The target is an HPr family phosphocarrier protein from Neobacillus vireti: MIEKTFTIIDKDGIHARPAAILVSTVSKFKSEVIVEYKGKQVNLKSITSLMTLGAGEGDQIKVFVEGPDEEEAFQETEAVLKISSVVK

The starting design is a 94-residue minibinder: NEEEEEEEELDEIMEKVIIEVIEENKEEVKEAMKEIRKKFKDESPEKLKKRARDAALAILFLHAHKKLGDEVKDIKALERLFDRLEKVYKKYLN

A model of the two together, with the target as the first chain:
């Protein structure tokens, strides 16, 4: 299991573009990818769940990745978050 | 040049798939927009409209990506698909 905390820097939080790309990217992996915000956990493979998370600029989210391909899944998840400028 | 011609051909394919996806998934989009408005009901009408549009775009993107399959694999291609989706969807809103 890999976990890391990220701080959101995007003024619109995890909006449609990064959310869609993130879900599309992680959905190809066998690992479970979970995002936690204020004690609420959502499956990153569910676009509707991600869109309802409500995390915004300045908030912290924690990403958990566990499974047979967790290293690759985590690396790709982090890459999308950073390339999309959602996080630092 | 060849790279620009290939990108134009992919854009055309993406646009055809996007239009198809919009038509095929109207009910799912409608239900998701309804759930978003319910979840964030205390926000301003402008914010709710933006959140509902975001949900529609995200859902339609996933369906379009599924139909395109191996033609859209990396982040650059995903970003291009989203750009195209946004342009086509804006046309449906107007």
């Amino acid at each position: 299991m890999i976990e890391k905390t990220f701080t959101i820097i995007d003024k619109d939080g995890i909006h449609a573009r990064p959310a869609a790309i993130l879900v599309s990217t992680v959905s190809k992996f066998k690992s479970e990818v979970i995002v936690e915000y204020k004690g609420k956990q959502v499956n990153l493979k569910s676009i509707t769940s991600l869109m309802t998370l409500g995390a915004g600029e300045g908030d912290q989210i924690k990403v958990f990745v566990e499974g047979p391909d967790e290293e690759e899944a985590f690396q790709e998840t982090e890459a999308v978050l950073k390339i999309s400028s959602v996080v630092k | 040049n060849e790279e620009e011609e290939e990108e134009e051909e992919l854009d055309e394919i993406m646009e055809k798939v996007i239009i198809e996806v919009i038509e095929e998934n109207k009910e799912e989009v409608k239900e998701a927009m309804k759930e978003i408005r319910k979840k964030f009901k205390d926000e301003s009408p402008e914010k709710l409209k933006k959140r509902a549009r975001d949900a529609a775009l995200a859902i339609l993107f996933l369906h379009a990506h599924k139909k395109l399959g191996d033609e859209v694999k990396d982040i650059k291609a995903l970003e291009r698909l989203f750009d195209r989706l946004e342009k086509v969807y804006k046309k449906y809103l107007n």

The site is a largely helical face of the target. The binder's first helix lies near the target's Thr52 and Lys40, its second crosses Ala16, Ala20, Val23 and Ile47, and its third meets Arg17, Ile21 and Ile83. All structures and binding effects here are computed estimates, untested by experiment. Each design mutates the running best, initially the starting design, and is compared with it. Mutated residues belong to the binder, and their contact partners to the target.

Design 1 changes lysine 50 to tyrosine, aspartate 54 to lysine and leucine 78 to phenylalanine. The original side chains touch the target's Asp12, Ala16 and Ile21, respectively. How does it compare?

Result: It ranks far lower and is dropped. Tyr50 hydrogen-bonds to Asp12 and Lys54 lies against His15 and Met51, but Phe78 finds no steady partner. Binder Ile75, Glu79 and Phe82 also lose packing, suggesting a less well seated third helix.

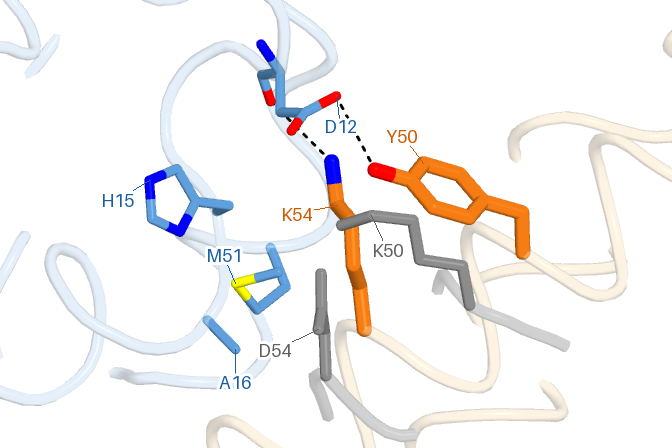
Aspartate 54 to lysine and lysine 50 to tyrosine near the target's Asp12, His15, Ala16 and Met51, with old side chains gray, new ones orange and target residues blue. Throughout, dashed lines are the polar contacts of just the one model drawn; the text counts only contacts that most of the models share.

Binder Phe82 rests on the target's Ala16, Arg17 and Ala20. What happens when design 2 changes phenylalanine 82 to glutamine?

Result: The ranking holds level, and the starting design stays. Gln82 touches only Arg17 but hydrogen-bonds to it, which may offset the lost ring.

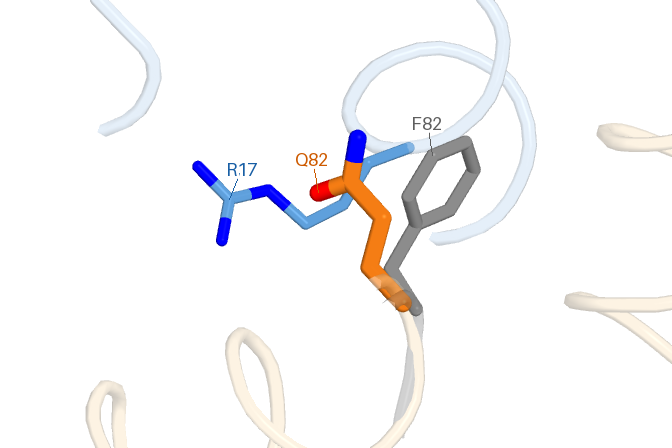
Phenylalanine 82 to glutamine beside the target's Arg17, with the old binder laid onto the new pose.

Design 3 combines aspartate 54 to serine with phenylalanine 82 to leucine. Both original residues touch the target's Ala16, and the ring also reaches Arg17 and Ala20. What follows?

Result: The modelled interaction gets much weaker, so neither is kept. Ser54 only grazes the target, while Leu82 retains just Arg17 and cannot hydrogen-bond as glutamine does. Thinner coverage of Ala16 may contribute.

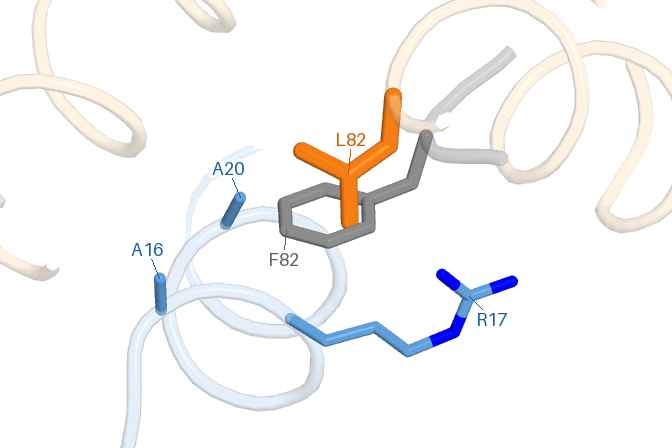
Phenylalanine 82 to leucine near the target's Ala16, Arg17 and Ala20.

In design 4, what does aspartate 54 to glutamate do to the contact with the target's Ala16?

Result: The design scores about the same and is not adopted. Glu54 preserves the charge and packing and adds a hydrogen bond to the Ala16 backbone, while binder Lys50 forms a salt bridge with Asp12. Exposed polar contacts may gain little because they compete with water.

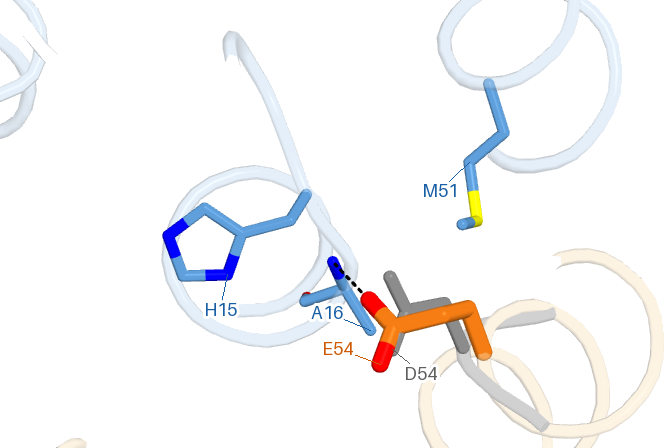
Aspartate 54 to glutamate near the target's His15, Ala16 and Met51.

Design 5 changes glutamate 35 to tyrosine and lysine 39 to arginine. The glutamate skims the target's Thr48, and the lysine rests on Thr52 near the like-charged Lys40. How does the pair fare?

Result: It ranks higher and becomes the running best. Tyr35 covers Thr48 and Thr52, while Arg39, still near Lys40, adds a hydrogen bond to the Thr52 backbone. The broad ring, the arginine's hydrogen-bond donors or both could be responsible.

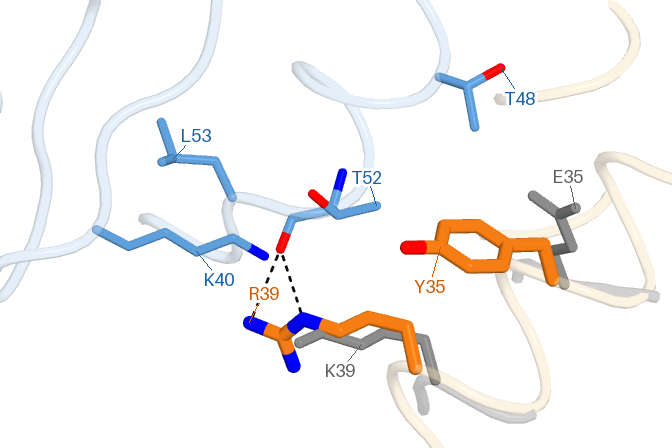
Lysine 39 to arginine and glutamate 35 to tyrosine near the target's Lys40, Thr48, Thr52 and Leu53.

Binder Leu62, in the second helix, meets the target's Val23, Ser24 and Ile47. What is the effect of leucine 62 to valine in design 6?

Result: This is expected to be a stronger binder, and Val62 is carried forward. It keeps Val23 and Ile47 but releases Ser24, and binder Ala58 now reaches Met51. Some other contacts lapse, yet the smaller hydrophobic side chain may let the helix settle more comfortably.

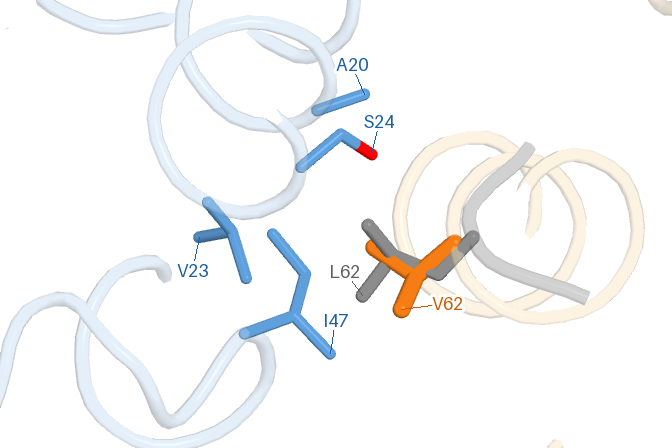
Leucine 62 to valine near the target's Ala20, Val23, Ser24 and Ile47.

Design 7 makes arginine 39 to threonine, phenylalanine 61 to valine and glutamate 86 to glutamine. Arg39 bonds to the target's backbone at Thr52 and Leu53, Phe61 covers Ala20 and Ile21, and Glu86 pairs with Arg17. Where does it rank?

Result: It ties with the running best, which stays. Thr39 scarcely reaches Thr52, Val61 keeps only Ala20, and Gln86 loses its salt bridge. Removing the repulsion from Lys40 may compensate, as may new packing of binder Leu57 and Ala58 on Ala16.

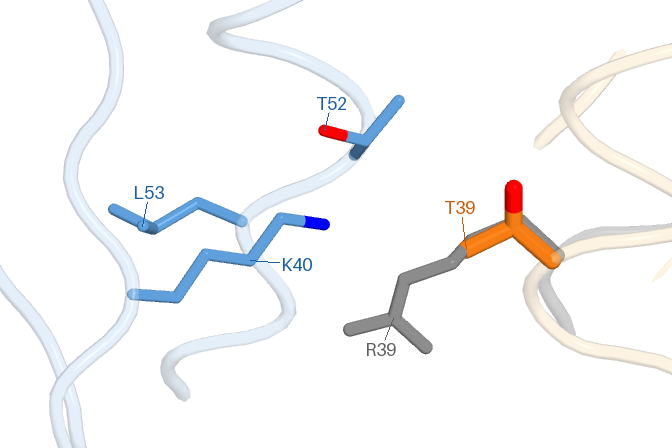
Arginine 39 to threonine near the target's Lys40, Thr52 and Leu53.

Design 8 changes alanine 32 to glutamine, arginine 51 to histidine and phenylalanine 82 to methionine. The first two lightly brush the target's Thr48 and Gly54, respectively, and Phe82 spans Ala16, Arg17 and Ala20. What does the calculation make of this?

Result: The combination is disfavored and set aside. Gln32 hydrogen-bonds to Thr48, but His51 has no lasting contact, Met82 holds only Arg17, and binder Tyr35 leaves Thr52. The lost packing probably outweighs the new bond.

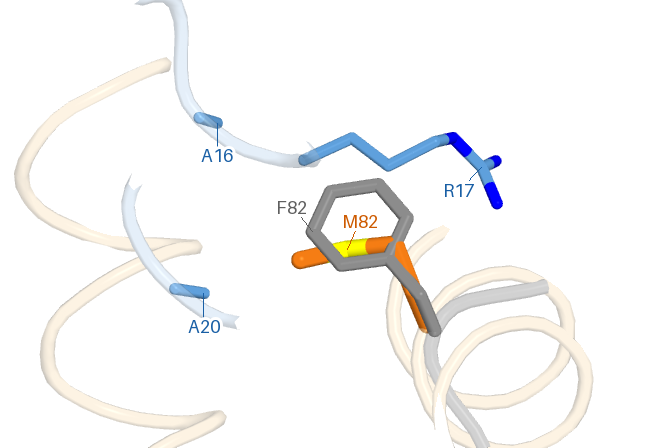
Phenylalanine 82 to methionine near the target's Ala16, Arg17 and Ala20.

Design 9 introduces phenylalanine 61 to histidine, histidine 63 to lysine and isoleucine 75 to tyrosine. Phe61 lies on the target's Ala20 and Ile21, His63 has no steady partner, and Ile75 just reaches Ile83. How does it score?

Result: It scores above the running best and replaces it. Tyr75 packs against Ile21 and Ile83 and hydrogen-bonds to Ser84, His61 retains Ala20, and Lys63 stays clear of the target. Tyrosine's ring and hydroxyl suit this mixed surface, though its share of the gain is not isolated.

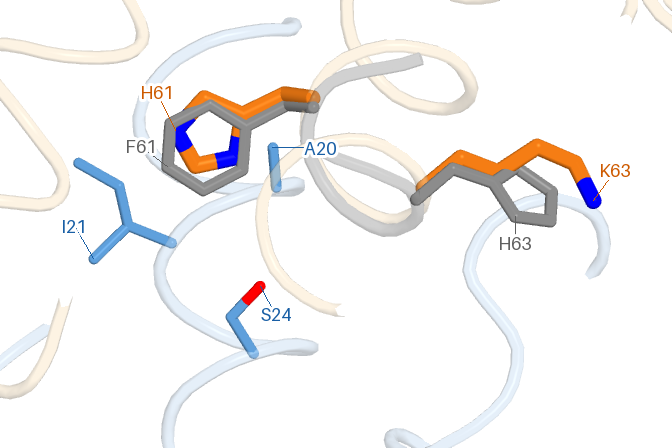
Phenylalanine 61 to histidine and histidine 63 to lysine, with the target's Ala20, Ile21 and Ser24.

Design 10 changes arginine 39 to lysine, phenylalanine 40 to tyrosine and histidine 65 to asparagine. Arg39 bonds to the target's Thr52 and Leu53 backbone, Phe40 covers Thr52 and Gly54, and His65 packs against and bonds to Ser24. What do these substitutions do?

Result: The design scores far below the running best and is discarded. Lys39 remains near Lys40 without the backbone bonds, Tyr40 makes only glancing contact, and Asn65 keeps just the hydrogen bond. Binder Tyr35 and Ile36 also leave Thr52, so a loosened first helix is a likely cause.

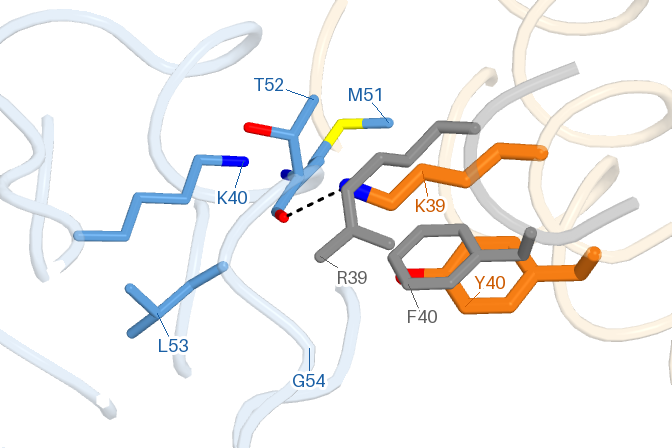
Arginine 39 to lysine and phenylalanine 40 to tyrosine near the target's Lys40, Met51, Thr52, Leu53 and Gly54.

Design 11 makes tyrosine 35 to tryptophan, isoleucine 36 to leucine and aspartate 83 to leucine. Tyr35 touches the target's Thr52, Ile36 touches Met51 and Thr52, and Asp83 pairs with Arg17. Which way does the prediction go?

Result: A weaker binder is expected, and the mutations are left behind. Trp35 and Leu36 keep their predecessors' partners, but Leu83 cannot form a salt bridge, and binder Glu79 loses its own. Poorer charge pairing around Arg17 is a plausible reason.

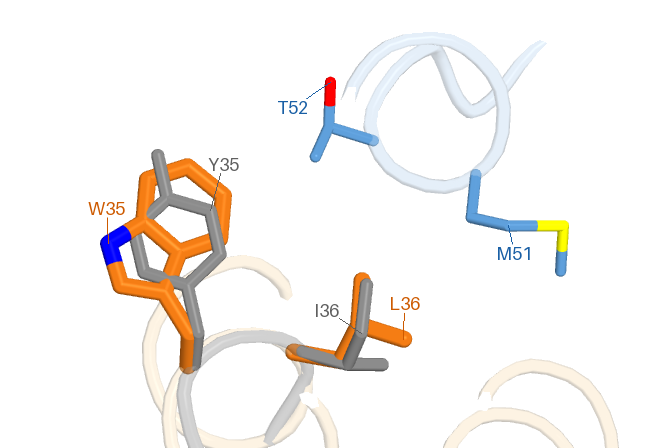
Isoleucine 36 to leucine and tyrosine 35 to tryptophan beside the target's Met51 and Thr52.

Binder Tyr35 rests on the target's Thr52, and Ala55 grazes Met51. How does design 12 fare with tyrosine 35 to lysine and alanine 55 to methionine?

Result: The modelled interaction is about as strong, and the running best stands. Lys35 makes no steady contact, while Met55 reaches Thr48 and Met51. The changes may cancel, or each may matter little.

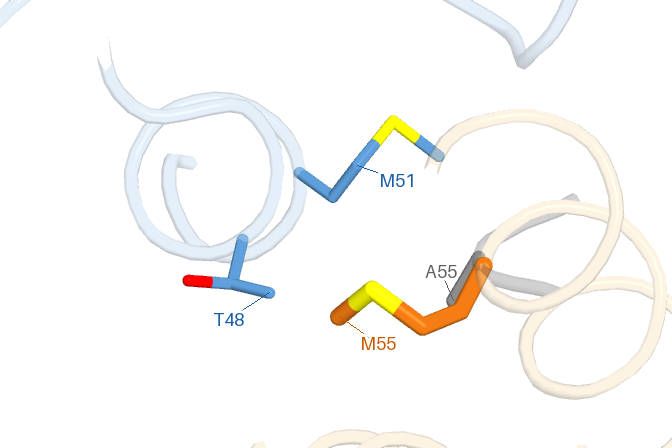
Alanine 55 to methionine near the target's Thr48 and Met51.

Binder Leu78 sits against the target's Ile21 and Ser24. What comes of leucine 78 to methionine in design 13?

Result: The ranking is essentially unchanged, and leucine stays. Met78 keeps Ile21 but not Ser24, and binder His65 loses its bond to Ser24. A flexible hydrophobic chain on Ile21 appears sufficient.

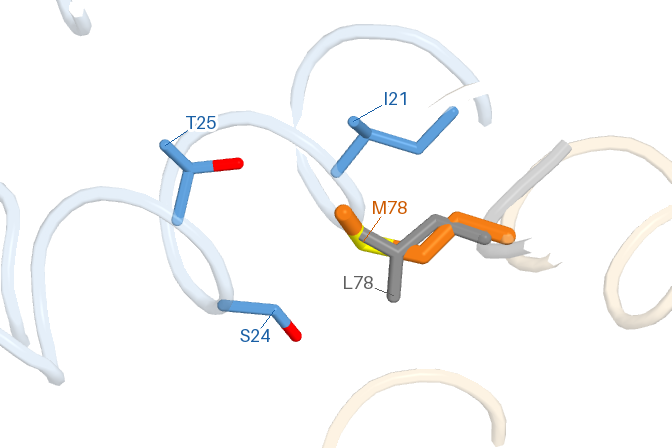
Leucine 78 to methionine near the target's Ile21, Ser24 and Thr25.

Design 14 pairs isoleucine 59 to leucine with histidine 65 to serine. The original residues contact the target's Ile47 and Ser24, respectively. Does the ranking move?

Result: The calculation has no clear preference, so neither is adopted. Leu59 only brushes Ile47 and Thr48, while Ser65 preserves the hydrogen bond to Ser24. A small polar residue seems adequate at 65.

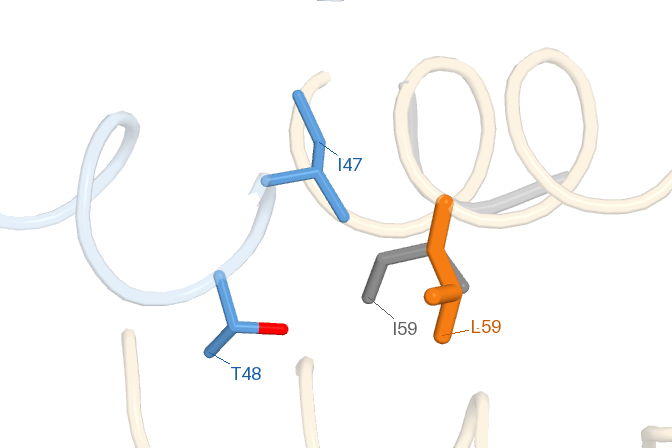
Isoleucine 59 to leucine near the target's Ile47 and Thr48.

Design 15 changes aspartate 54 to proline and phenylalanine 82 to methionine. Both original residues touch the target's Ala16, and Phe82 also touches Arg17. What is the outcome?

Result: It ranks lower and is dropped. Pro54 hardly reaches Ala16, and Met82 again keeps only Arg17. Proline lacks the backbone NH used within a helix and may distort it, but either mutation could carry the cost.

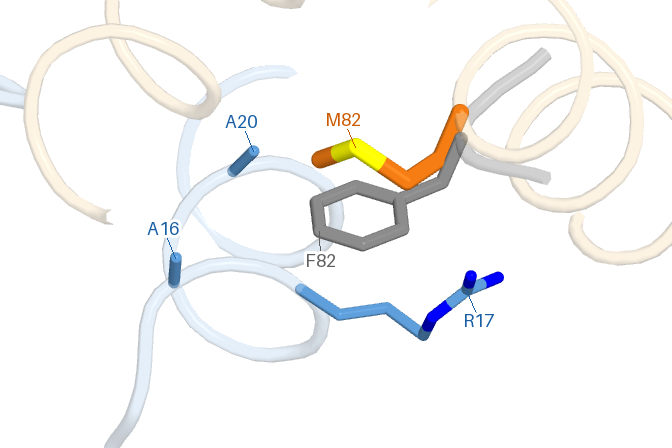
Phenylalanine 82 to methionine with the target's Ala16, Arg17 and Ala20.

Design 16 makes only leucine 78 to phenylalanine, at the position facing the target's Ile21 and Ser24. How does the ring compare?

Result: The modelled interaction gets weaker, so Leu78 remains. Phe78 touches the same residues, but binder His65 loses its Ser24 bond and Glu79 leaves Ile21. Both losses also occur separately in designs that hold level, so the contacts explain little; the rigid ring may simply fit less well than leucine or methionine.

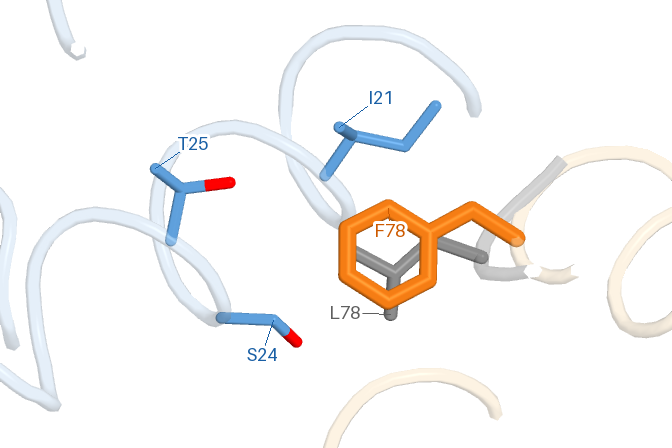
Leucine 78 to phenylalanine near the target's Ile21, Ser24 and Thr25.

Design 17 changes isoleucine 59 to histidine, valine 62 to phenylalanine and leucine 78 to glutamine. Ile59 meets the target's Ile47, Val62 meets Ala20, Val23 and Ile47, and Leu78 meets Ile21 and Ser24. Where does this set land?

Result: It scores below the running best and is not kept. His59 skims Ile47 and Thr48, Phe62 trades Ala20 for Ser24, and Gln78 retains only Ile21. Bulk at 62 may hurt, consistent with valine outranking leucine, as may polar groups beside the target's isoleucines.

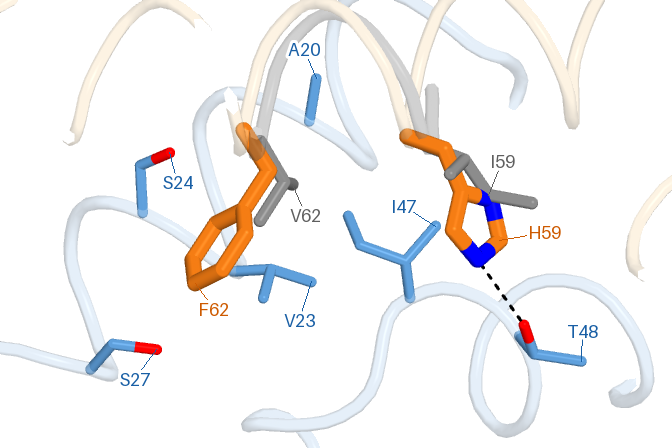
Valine 62 to phenylalanine and isoleucine 59 to histidine near the target's Ala20, Val23, Ser24, Ser27, Ile47 and Thr48.

Binder Ala55 makes only slight contact with the target's Met51. What does alanine 55 to methionine do by itself in design 18?

Result: It ranks about the same and is not adopted. Met55 again covers Thr48 and Met51, while binder Arg39 loses its bond to Leu53. Together with design 12, this suggests that Tyr35 contributes little, at least when Met55 is present.

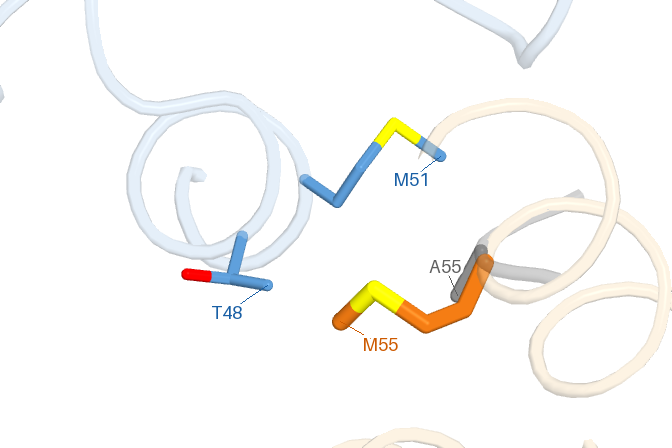
Alanine 55 to methionine beside the target's Thr48 and Met51.

The best overall is design 9, which carries Tyr35, Arg39, His61, Val62, Lys63 and Tyr75. It ranks far above the starting design, and its interface is predicted with confidence.

Its sequence is: NEEEEEEEELDEIMEKVIIEVIEENKEEVKEAMKYIRKRFKDESPEKLKKRARDAALAILHVKAHKKLGDEVKDYKALERLFDRLEKVYKKYLN

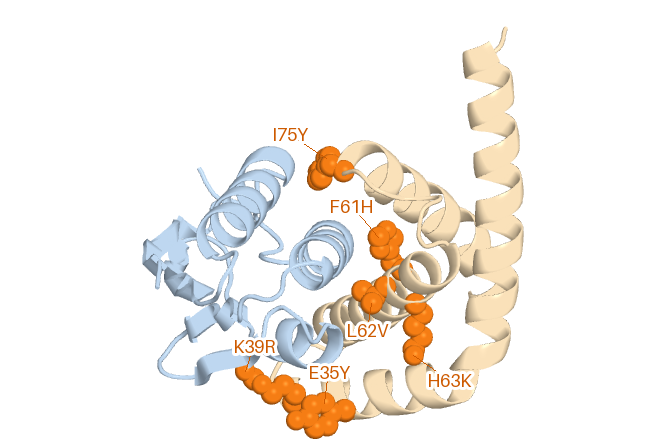
The final complex, with the target pale blue, the binder pale orange and side chains that differ from the start as orange spheres.

The predictions favor a compact hydrophobic residue at binder position 62, against the target's Ala20, Val23 and Ile47, and leucine or methionine at 78, against Ile21. The best design also places Tyr75 across Ile21, Ile83 and Ser84, and surrounds Thr52 with binder Tyr35, Ile36, Arg39 and Phe40, although these are not tested singly. Near the target's Ala16 and Arg17, the calculation accepts aspartate or glutamate at 54 and phenylalanine or glutamine at 82. Binder Glu79, Asp83 and Glu86 balance the charge of Arg17, with Glu86 apparently replaceable.

The clearest thing to avoid is phenylalanine at 78. Combined mutations also caution against a large ring at 62, leucine or methionine at 82, a non-acidic residue at 54 or 83, and changes that pull the first helix off the target's Thr52. Added contacts alone, as with Glu54 or Met55, need not strengthen predicted binding.